# Reading a nanobody's interface with profilin

A tyrosine closes the chain of our target, an animal form of the actin-binding protein profilin. It lies in a site built from loops and parts of helices and strands.

Target sequence: MSWQDYVDKQLLGTKCVTKACIAGLDGAVWAKSDGFEVSKEEVAKLVAGFDNQDILTGSGVTLAGQRYIYLSGTDRVIRAKLGKVGVHCMKTTQAVVVSLYEDPIQPQQAASVVEKLGDYLVSCGY

Starting nanobody: EVQLVESGGGVVQPGGSLRLSCAASGFTSSSDPLYWYRQAAGIERELIAAISSRGSTYYVDSVKGRFTISRDNSENTMYLQMNSLRAEDTGLYYCARAARPKPGKIPDPNKLKSWGQGTLVTVSS

Modelled complex:
């Protein structure tokens, strides 16, 4: 299964997220949905925000040029939102799974899908 | 070459405790993520706990609150403290490490990581 297969099948194929990418903790994007142009700099800032939420609480979470308002986070999960669009990101041991979802998709639906994939990647050493 | 050696397994009563160790020998990187897997008879190895290079921990639901993973980078050793052991915890316990991807490199999603030989834990009355 390729990284693009994870994005296409395990994320987008569930219909619980509308855009997604998987990136390394250094910011390099491994795979992404069409049109979701998340930069290396955006990923690197997001990754730093898992360890220090102040990085994101003031400036928001920026993905593909769009800023989202930081809602909450742990050492592994960051949530943000702007209008009808929600953000759910999970950090694994070597990667970050980044996703957007839109109304009427509930935050818990996106969380379940993203965190299921994230847990699986951790189990494979990613 | 890196060798991972598990120790601390044994026979214990339900409700008991064991502490597993995973010692690395040879060339190692203290920045690599480390993992504990368990293999019960007739099934594939399953992840039970992981610890990142920065110390963030991951646990499967069946062991949360009972097991604690830790690492001592000065000793190149990882530990698994197992409390409140149950019969379903019986199995062969492996430690593993994952080499961190080089900056800018996309890792092969199908490549296996280094494992030790395992240490047996038996929980029986």
């Amino acid at each position: 299964m390729s990284w693009q297969d994870y994005v296409d099948k395990q994320l987008l194929g569930t219909k619980c997220v509308t855009k997604a990418c998987i990136a390394g903790l250094d910011g390099a994007v491994w795979a992404k949905s069409d049109g979701f142009e998340v930069s290396k700099e955006e990923v690197a800032k997001l990754v730093a925000g898992f360890d220090n939420q102040d990085i994101l609480t003031g400036s928001g979470v920026t993905l593909a040029g769009q800023r989202y308002i930081y809602l909450s986070g742990t050492d592994r999960v960051i949530r943000a939102k702007l209008g009808k669009v929600g953000v759910h990101c999970m950090k694994t041991t070597q990667a970050v799974v980044v996703s957007l979802y839109e109304d009427p998709i509930q935050p818990q639906q996106a969380a379940s899908v993203v965190e299921k994939l994230g847990d699986y990647l951790v189990s494979c050493g990613y | 070459e890196v060798q991972l050696v598990e120790s601390g397994g044994g026979v214990v009563q339900p409700g008991g405790s064991l502490r597993l160790s995973c010692a690395a020998s040879g060339f190692t990187s203290s920045s690599d993520p480390l993992y504990w897997y368990r293999q019960a008879a007739g099934i594939e190895r399953e992840l039970i706990a992981a610890i990142s290079s920065r110390g963030s921990t991951y646990y499967v639901d069946s062991v949360k609150g009972r097991f604690t993973i830790s690492r001592d980078n000065s000793e190149n050793t990882m530990y698994l403290q197992m409390n409140s052991l149950r019969a379903e915890d019986t199995g062969l316990y492996y430690c593993a490490r994952a080499a961190r991807p080089k900056p800018g490199k996309i890792p092969d999603p199908n490549k296996l990581k280094s494992w030790g030989q395992g240490t047996l834990v038996t929980v029986s009355s």

All structures and binding effects described here are computed, and none is an experimental measurement. Numbering runs sequentially along each chain rather than following an antibody scheme. Each candidate is made from the best design so far and compared with it.

## 1. K102H

What does K102H do in the binder's CDR3 loop?

Prediction: Computed binding goes down. Lys102 has no steady target partner, yet the histidine variant cannot be placed reliably on profilin. The contacts do not explain this loss, and lysine stays.

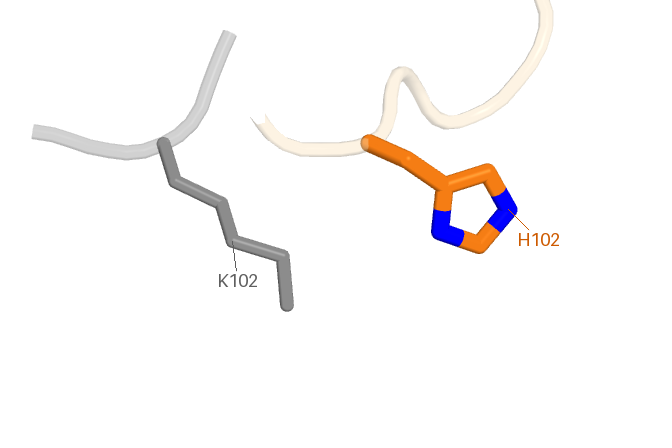
K102H is overlaid on the earlier pose, old side chain gray and new orange, with no target residue (blue in other close-ups) near enough to draw. Here and below, any dashes link polar atoms that lie close in one sampled model; the text counts only contacts that most of the models share.

## 2. S56T

Does one added methyl group, S56T in CDR2, matter?

Prediction: Binding is predicted to improve. Serine only grazes the target's Asp75, whereas threonine rests against its Arg76, plausibly using the methyl to meet the arginine's hydrocarbon stem. S56T is carried forward.

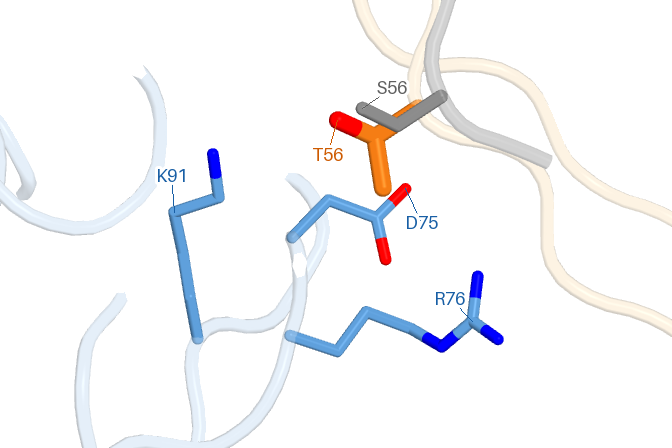
S56T is shown beside target residues Asp75, Arg76 and Lys91.

## 3. Y58F and P103L

What follows from pairing Y58F in CDR2 with P103L in CDR3?

Prediction: The pair brings a predicted loss and is dropped. Phenylalanine preserves Tyr58's packing against the target's Arg76, Thr92, Thr93 and Val122, but lacks the hydroxyl for hydrogen bonds to the backbone of Lys91 and Thr92. Leucine, like Pro103, merely brushes target Asp26, while binder Ala99 loses a backbone hydrogen bond to target Gln94. The missing hydroxyl is a likely cause, though neither substitution is isolated.

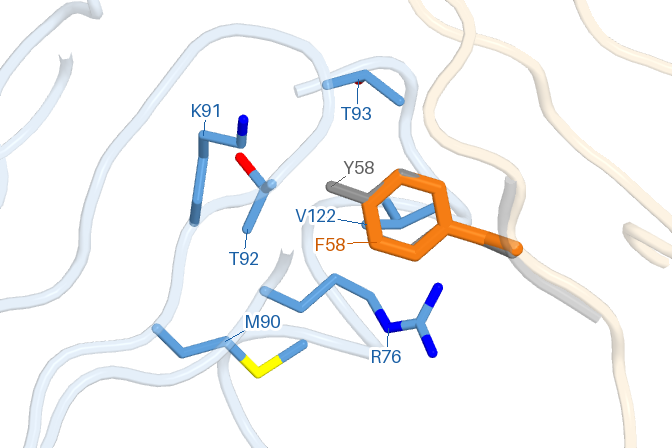
Y58F appears among target residues Arg76, Lys91, Thr92, Thr93 and Val122.

## 4. Y35T

Can threonine stand in for tyrosine in CDR1, with Y35T?

Prediction: Computed binding goes down sharply. Binder Tyr35 hydrogen-bonds to profilin's Thr93 and the backbone of its Gly125, and also lies against that glycine. The variant has no dependable placement, perhaps because threonine's hydroxyl cannot reach as far.

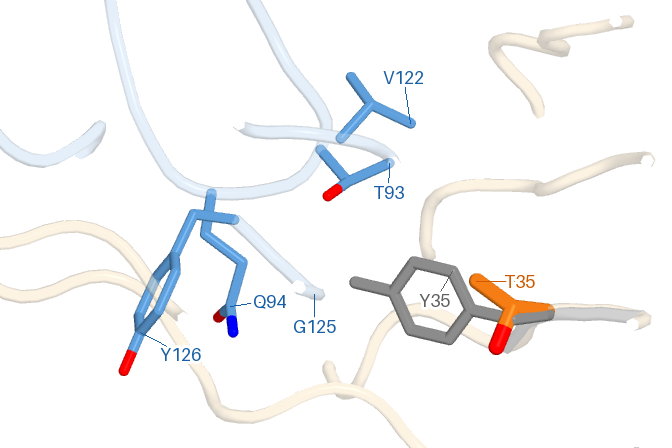
Y35T is overlaid on the earlier pose near target Thr93 and Gly125.

## 5. Y35D

How does a charged side chain, Y35D, fare there?

Prediction: The predicted loss is again large. No convincing complex emerges to replace the tyrosine's contacts. Aspartate is short, lacks a ring and normally cannot donate a side-chain hydrogen bond, any of which could matter. Tyr35 stays.

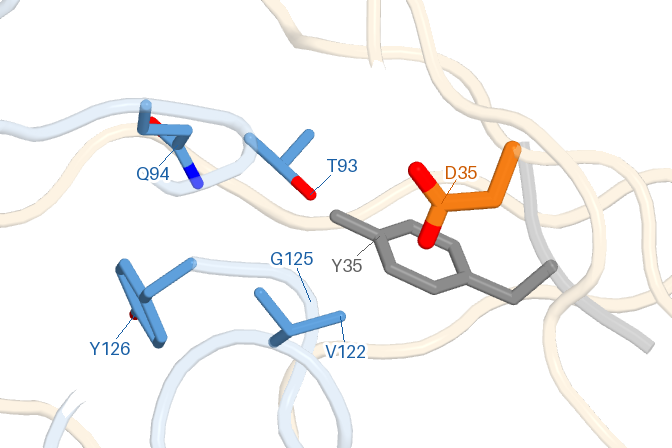
Y35D is drawn with target Thr93, Gln94 and Gly125.

## 6. Y58L

What if Y58L exchanges the CDR2 ring for a branched hydrocarbon?

Prediction: Predicted affinity is much lower, and the substitution is dropped. The binder's position becomes uncertain. Leucine probably cannot reproduce either the flat packing surface of Tyr58 or its hydrogen bonds to the target backbone.

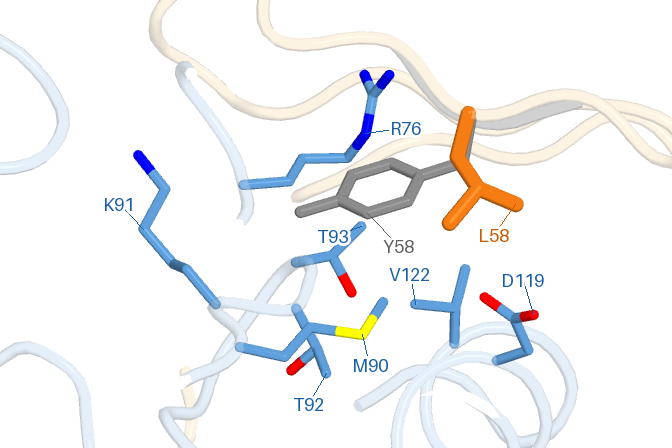
Y58L is overlaid on the earlier pose beside target Arg76, Lys91, Thr92 and Val122.

## 7. T56Q and D108E

What comes of two longer side chains, T56Q in CDR2 and D108E in CDR3?

Prediction: Computed binding is about the same. Gln56 trades threonine's packing against target Arg76 for hydrogen bonds to the target's Lys91 and Asp75 backbone. Glu108 keeps aspartate's bond from the binder backbone to target Tyr126. The trade may be even, or the substitutions may offset each other, and neither is kept.

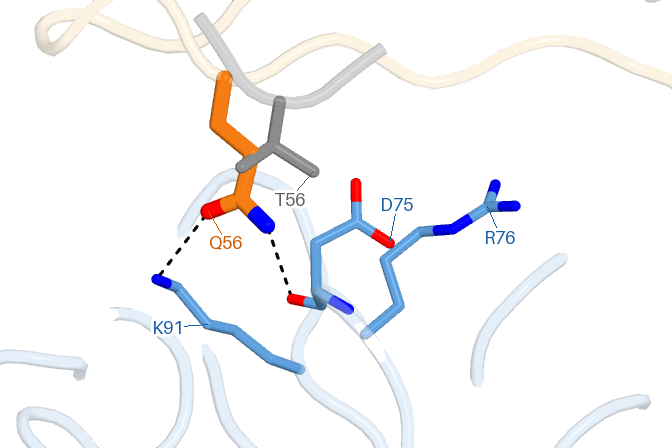
T56Q is shown with target Asp75, Arg76 and Lys91.

## 8. P33L

How does CDR1 respond to P33L?

Prediction: It is predicted to impair binding severely. Binder Pro33 nestles against the target's Thr93 and Gln94, and leucine leaves no trustworthy arrangement. Extra bulk or lost backbone rigidity could be responsible, and proline stays.

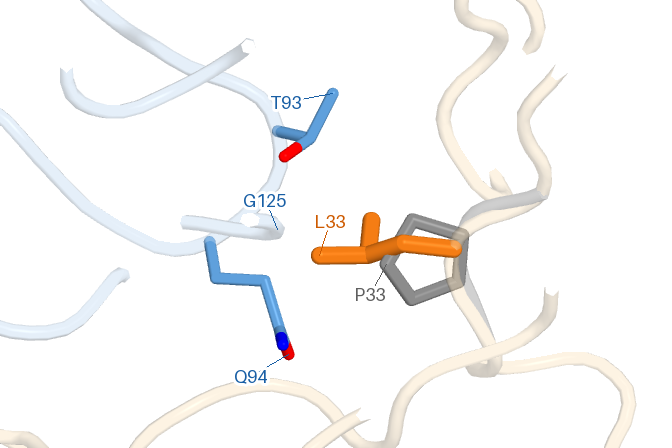
P33L is overlaid on the earlier pose near target Thr93, Gln94 and Gly125.

## 9. R54H and Y58L

What happens when R54H accompanies Y58L in CDR2?

Prediction: Computed binding goes far down, and both are discarded. The variant cannot be positioned with confidence. Mostly neutral histidine is unlikely to replace Arg54's salt bridge to target Asp51, but Y58L alone already gives a large predicted loss, so the cost of R54H is unknown.

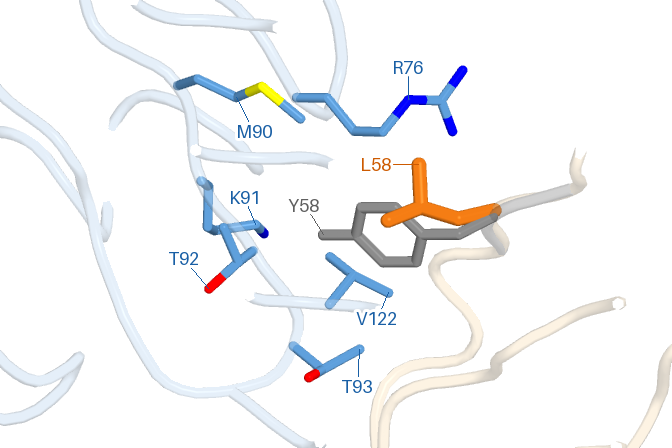
Y58L from this pair is overlaid on the earlier pose among target Arg76, Thr92, Thr93 and Val122.

## 10. A98R and A99P

What about replacing neighboring CDR3 alanines, with A98R and A99P?

Prediction: The result is a large predicted gain. Ala98 simply touches target Gly125. Arg98 lies along the target's Gly125 and Tyr126, hydrogen-bonds to Tyr126 and the backbone of Cys124 and Gly125, and bonds through its own backbone to target Gln94. Pro99 retains alanine's backbone bond to that glutamine. Binder Tyr35, Asn110 and Lys113 also gain contacts, with target Thr93, Met1 and Cys124 respectively.

Arginine's reach and hydrogen-bond donors plausibly suit the oxygen-rich end of profilin's chain, while proline may stiffen the loop. Their contributions cannot be separated, and both are carried forward.

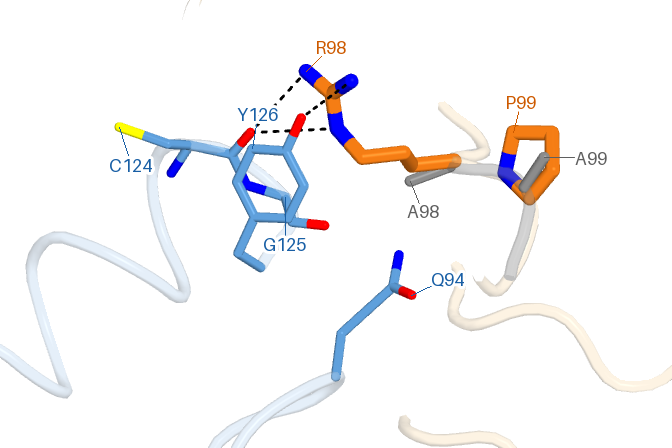
A98R and A99P appear beside target Gln94, Cys124, Gly125 and Tyr126.

## 11. P33V and D108N

Where does P33V in CDR1, combined with D108N in CDR3, lead?

Prediction: Predicted affinity is lower, so neither is kept. Val33 still meets target Gln94 but loses Thr93. Binder Ser52 also parts from that threonine, and binder Thr56 and Thr57 from target Arg76. Asn108 retains its backbone bond to target Tyr126, and binder Asn110 gains one. This pattern suggests the valine is responsible, without proving it.

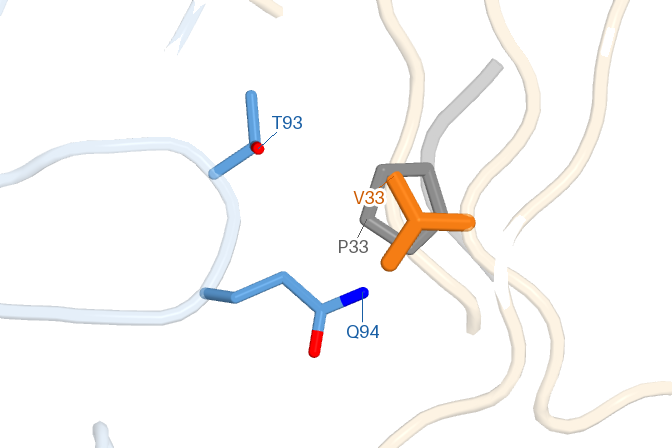
P33V is drawn with target Thr93 and Gln94.

## 12. T56S

With CDR3 changed, what does returning to serine through T56S do?

Prediction: It is predicted to diminish binding greatly. Packing against target Arg76 gives way to a glancing contact with Lys91. Binder Ser52 and Asn110 also lose contacts with target Thr93 and Met1, respectively. Threonine stays, its methyl apparently helping to seat CDR2.

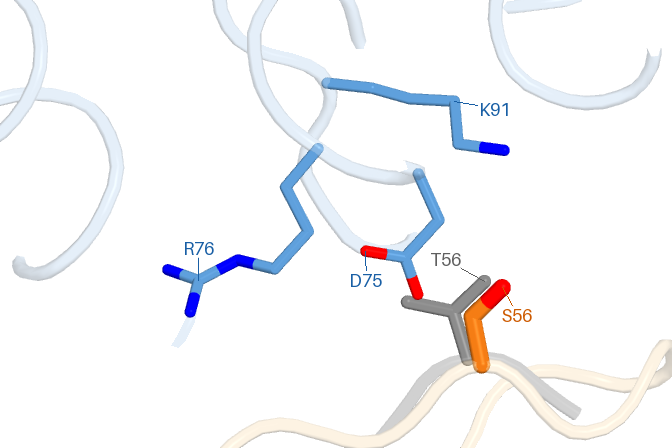
T56S is shown near target Asp75, Arg76 and Lys91.

## 13. Y58M

Can a flexible side chain, Y58M, take the ring's place?

Prediction: Computed binding goes down steeply. Methionine yields no reliable bound arrangement, suggesting that hydrophobic bulk cannot replace the packing and hydrogen bonds of binder Tyr58, which stays.

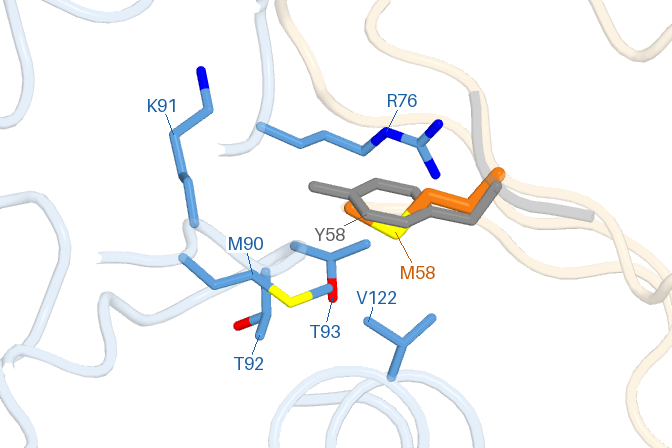
Y58M appears among target Arg76, Lys91, Thr92, Thr93 and Val122.

## 14. D108R

What does a charge reversal in CDR3, D108R, bring?

Prediction: It is predicted to boost binding and is carried forward. Both residues make the same backbone bond to target Tyr126, so direct contacts do not explain the gain. Elsewhere, binder Thr56, Pro109 and Asn110 gain contacts with target Asp75, Tyr6 and Tyr126 respectively, while some contacts with target Met1, Trp3 and Cys124 disappear. Altered charge or loop shape may contribute.

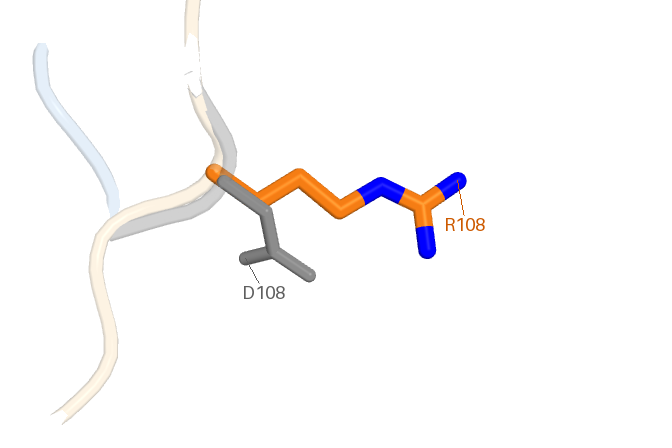
D108R is shown with no target residue close enough to draw.

## 15. T56H

How does CDR2 take to a ring introduced by T56H?

Prediction: Predicted affinity is far lower, and threonine stays. His56 meets target Leu25 instead of Asp75 and Arg76. Binder Ser52 and Arg54 lose packing, Thr57 loses its backbone bond, and binder Lys64 approaches the similarly charged target Arg76. The rigid ring may displace the binder where flexible glutamine can adapt.

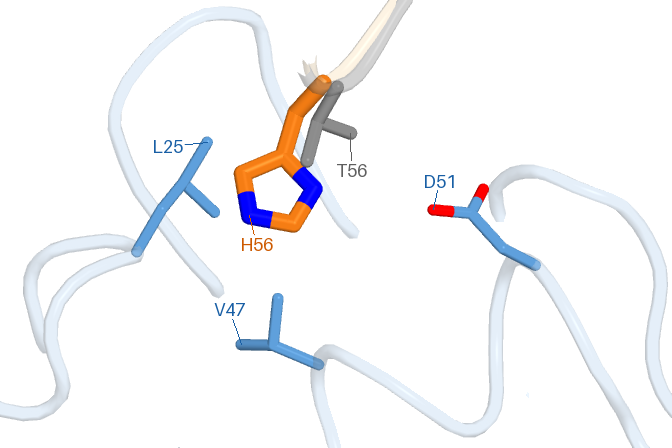
T56H is shown with the old binder overlaid on the new pose, near target Leu25, Val47 and Asp51.

## 16. Y58E

Can glutamate supply tyrosine's polar contacts, through Y58E?

Prediction: A large predicted loss follows, and Tyr58 stays. The modelled complex is uncertain. Glutamate might seem suited to target Arg76, but it lacks both the ring and the hydroxyl donor that this patch appears to favor.

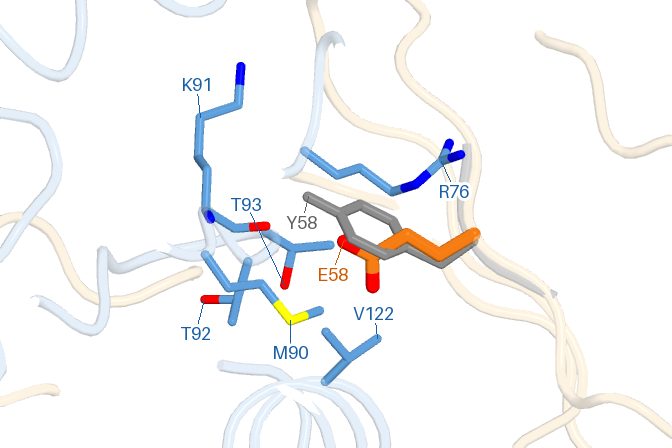
Y58E is overlaid on the earlier pose beside target Arg76, Lys91 and Thr92.

## 17. N110G

What is the effect of removing a CDR3 side chain with N110G?

Prediction: Computed binding is essentially unchanged. Glycine keeps the backbone bond to target Tyr126 but loses asparagine's side-chain bond, and binder Pro109 leaves target Tyr6. Those lost contacts seem to add little. The substitution is not kept.

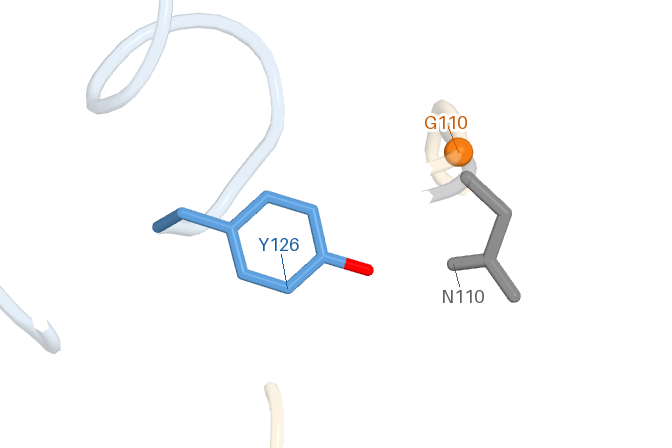
N110G is drawn beside target Tyr126.

## What profilin asks of a binder

The best design overall is candidate 14, carrying S56T, A98R, A99P and D108R. Its predicted affinity is far higher than the starting design's, and its interface is modelled with confidence.

Final sequence: EVQLVESGGGVVQPGGSLRLSCAASGFTSSSDPLYWYRQAAGIERELIAAISSRGTTYYVDSVKGRFTISRDNSENTMYLQMNSLRAEDTGLYYCARRPRPKPGKIPRPNKLKSWGQGTLVTVSS

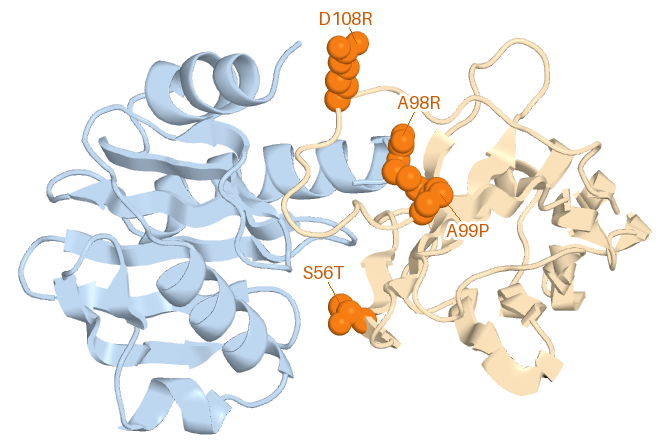
The final complex shows profilin in pale blue and the nanobody in pale orange, with side chains that differ from the start as orange spheres.

The predictions favor tyrosines at binder positions 35 and 58, combining packing with hydrogen bonds to profilin's backbone. They favor compact Pro33 against target Thr93 and Gln94, and Thr56 against target Arg76, with glutamine a possible alternative at 56. In CDR3 they favor Arg98 and Pro99 together, spanning target Gln94 and the chain's end, plus arginine at 108. The side chain at 110 appears dispensable, while Arg54's salt bridge is never tested alone.

They argue against short polar residues at binder position 35, nonaromatic residues at 58, leucine and possibly valine at 33, serine or histidine at 56, and histidine at 102.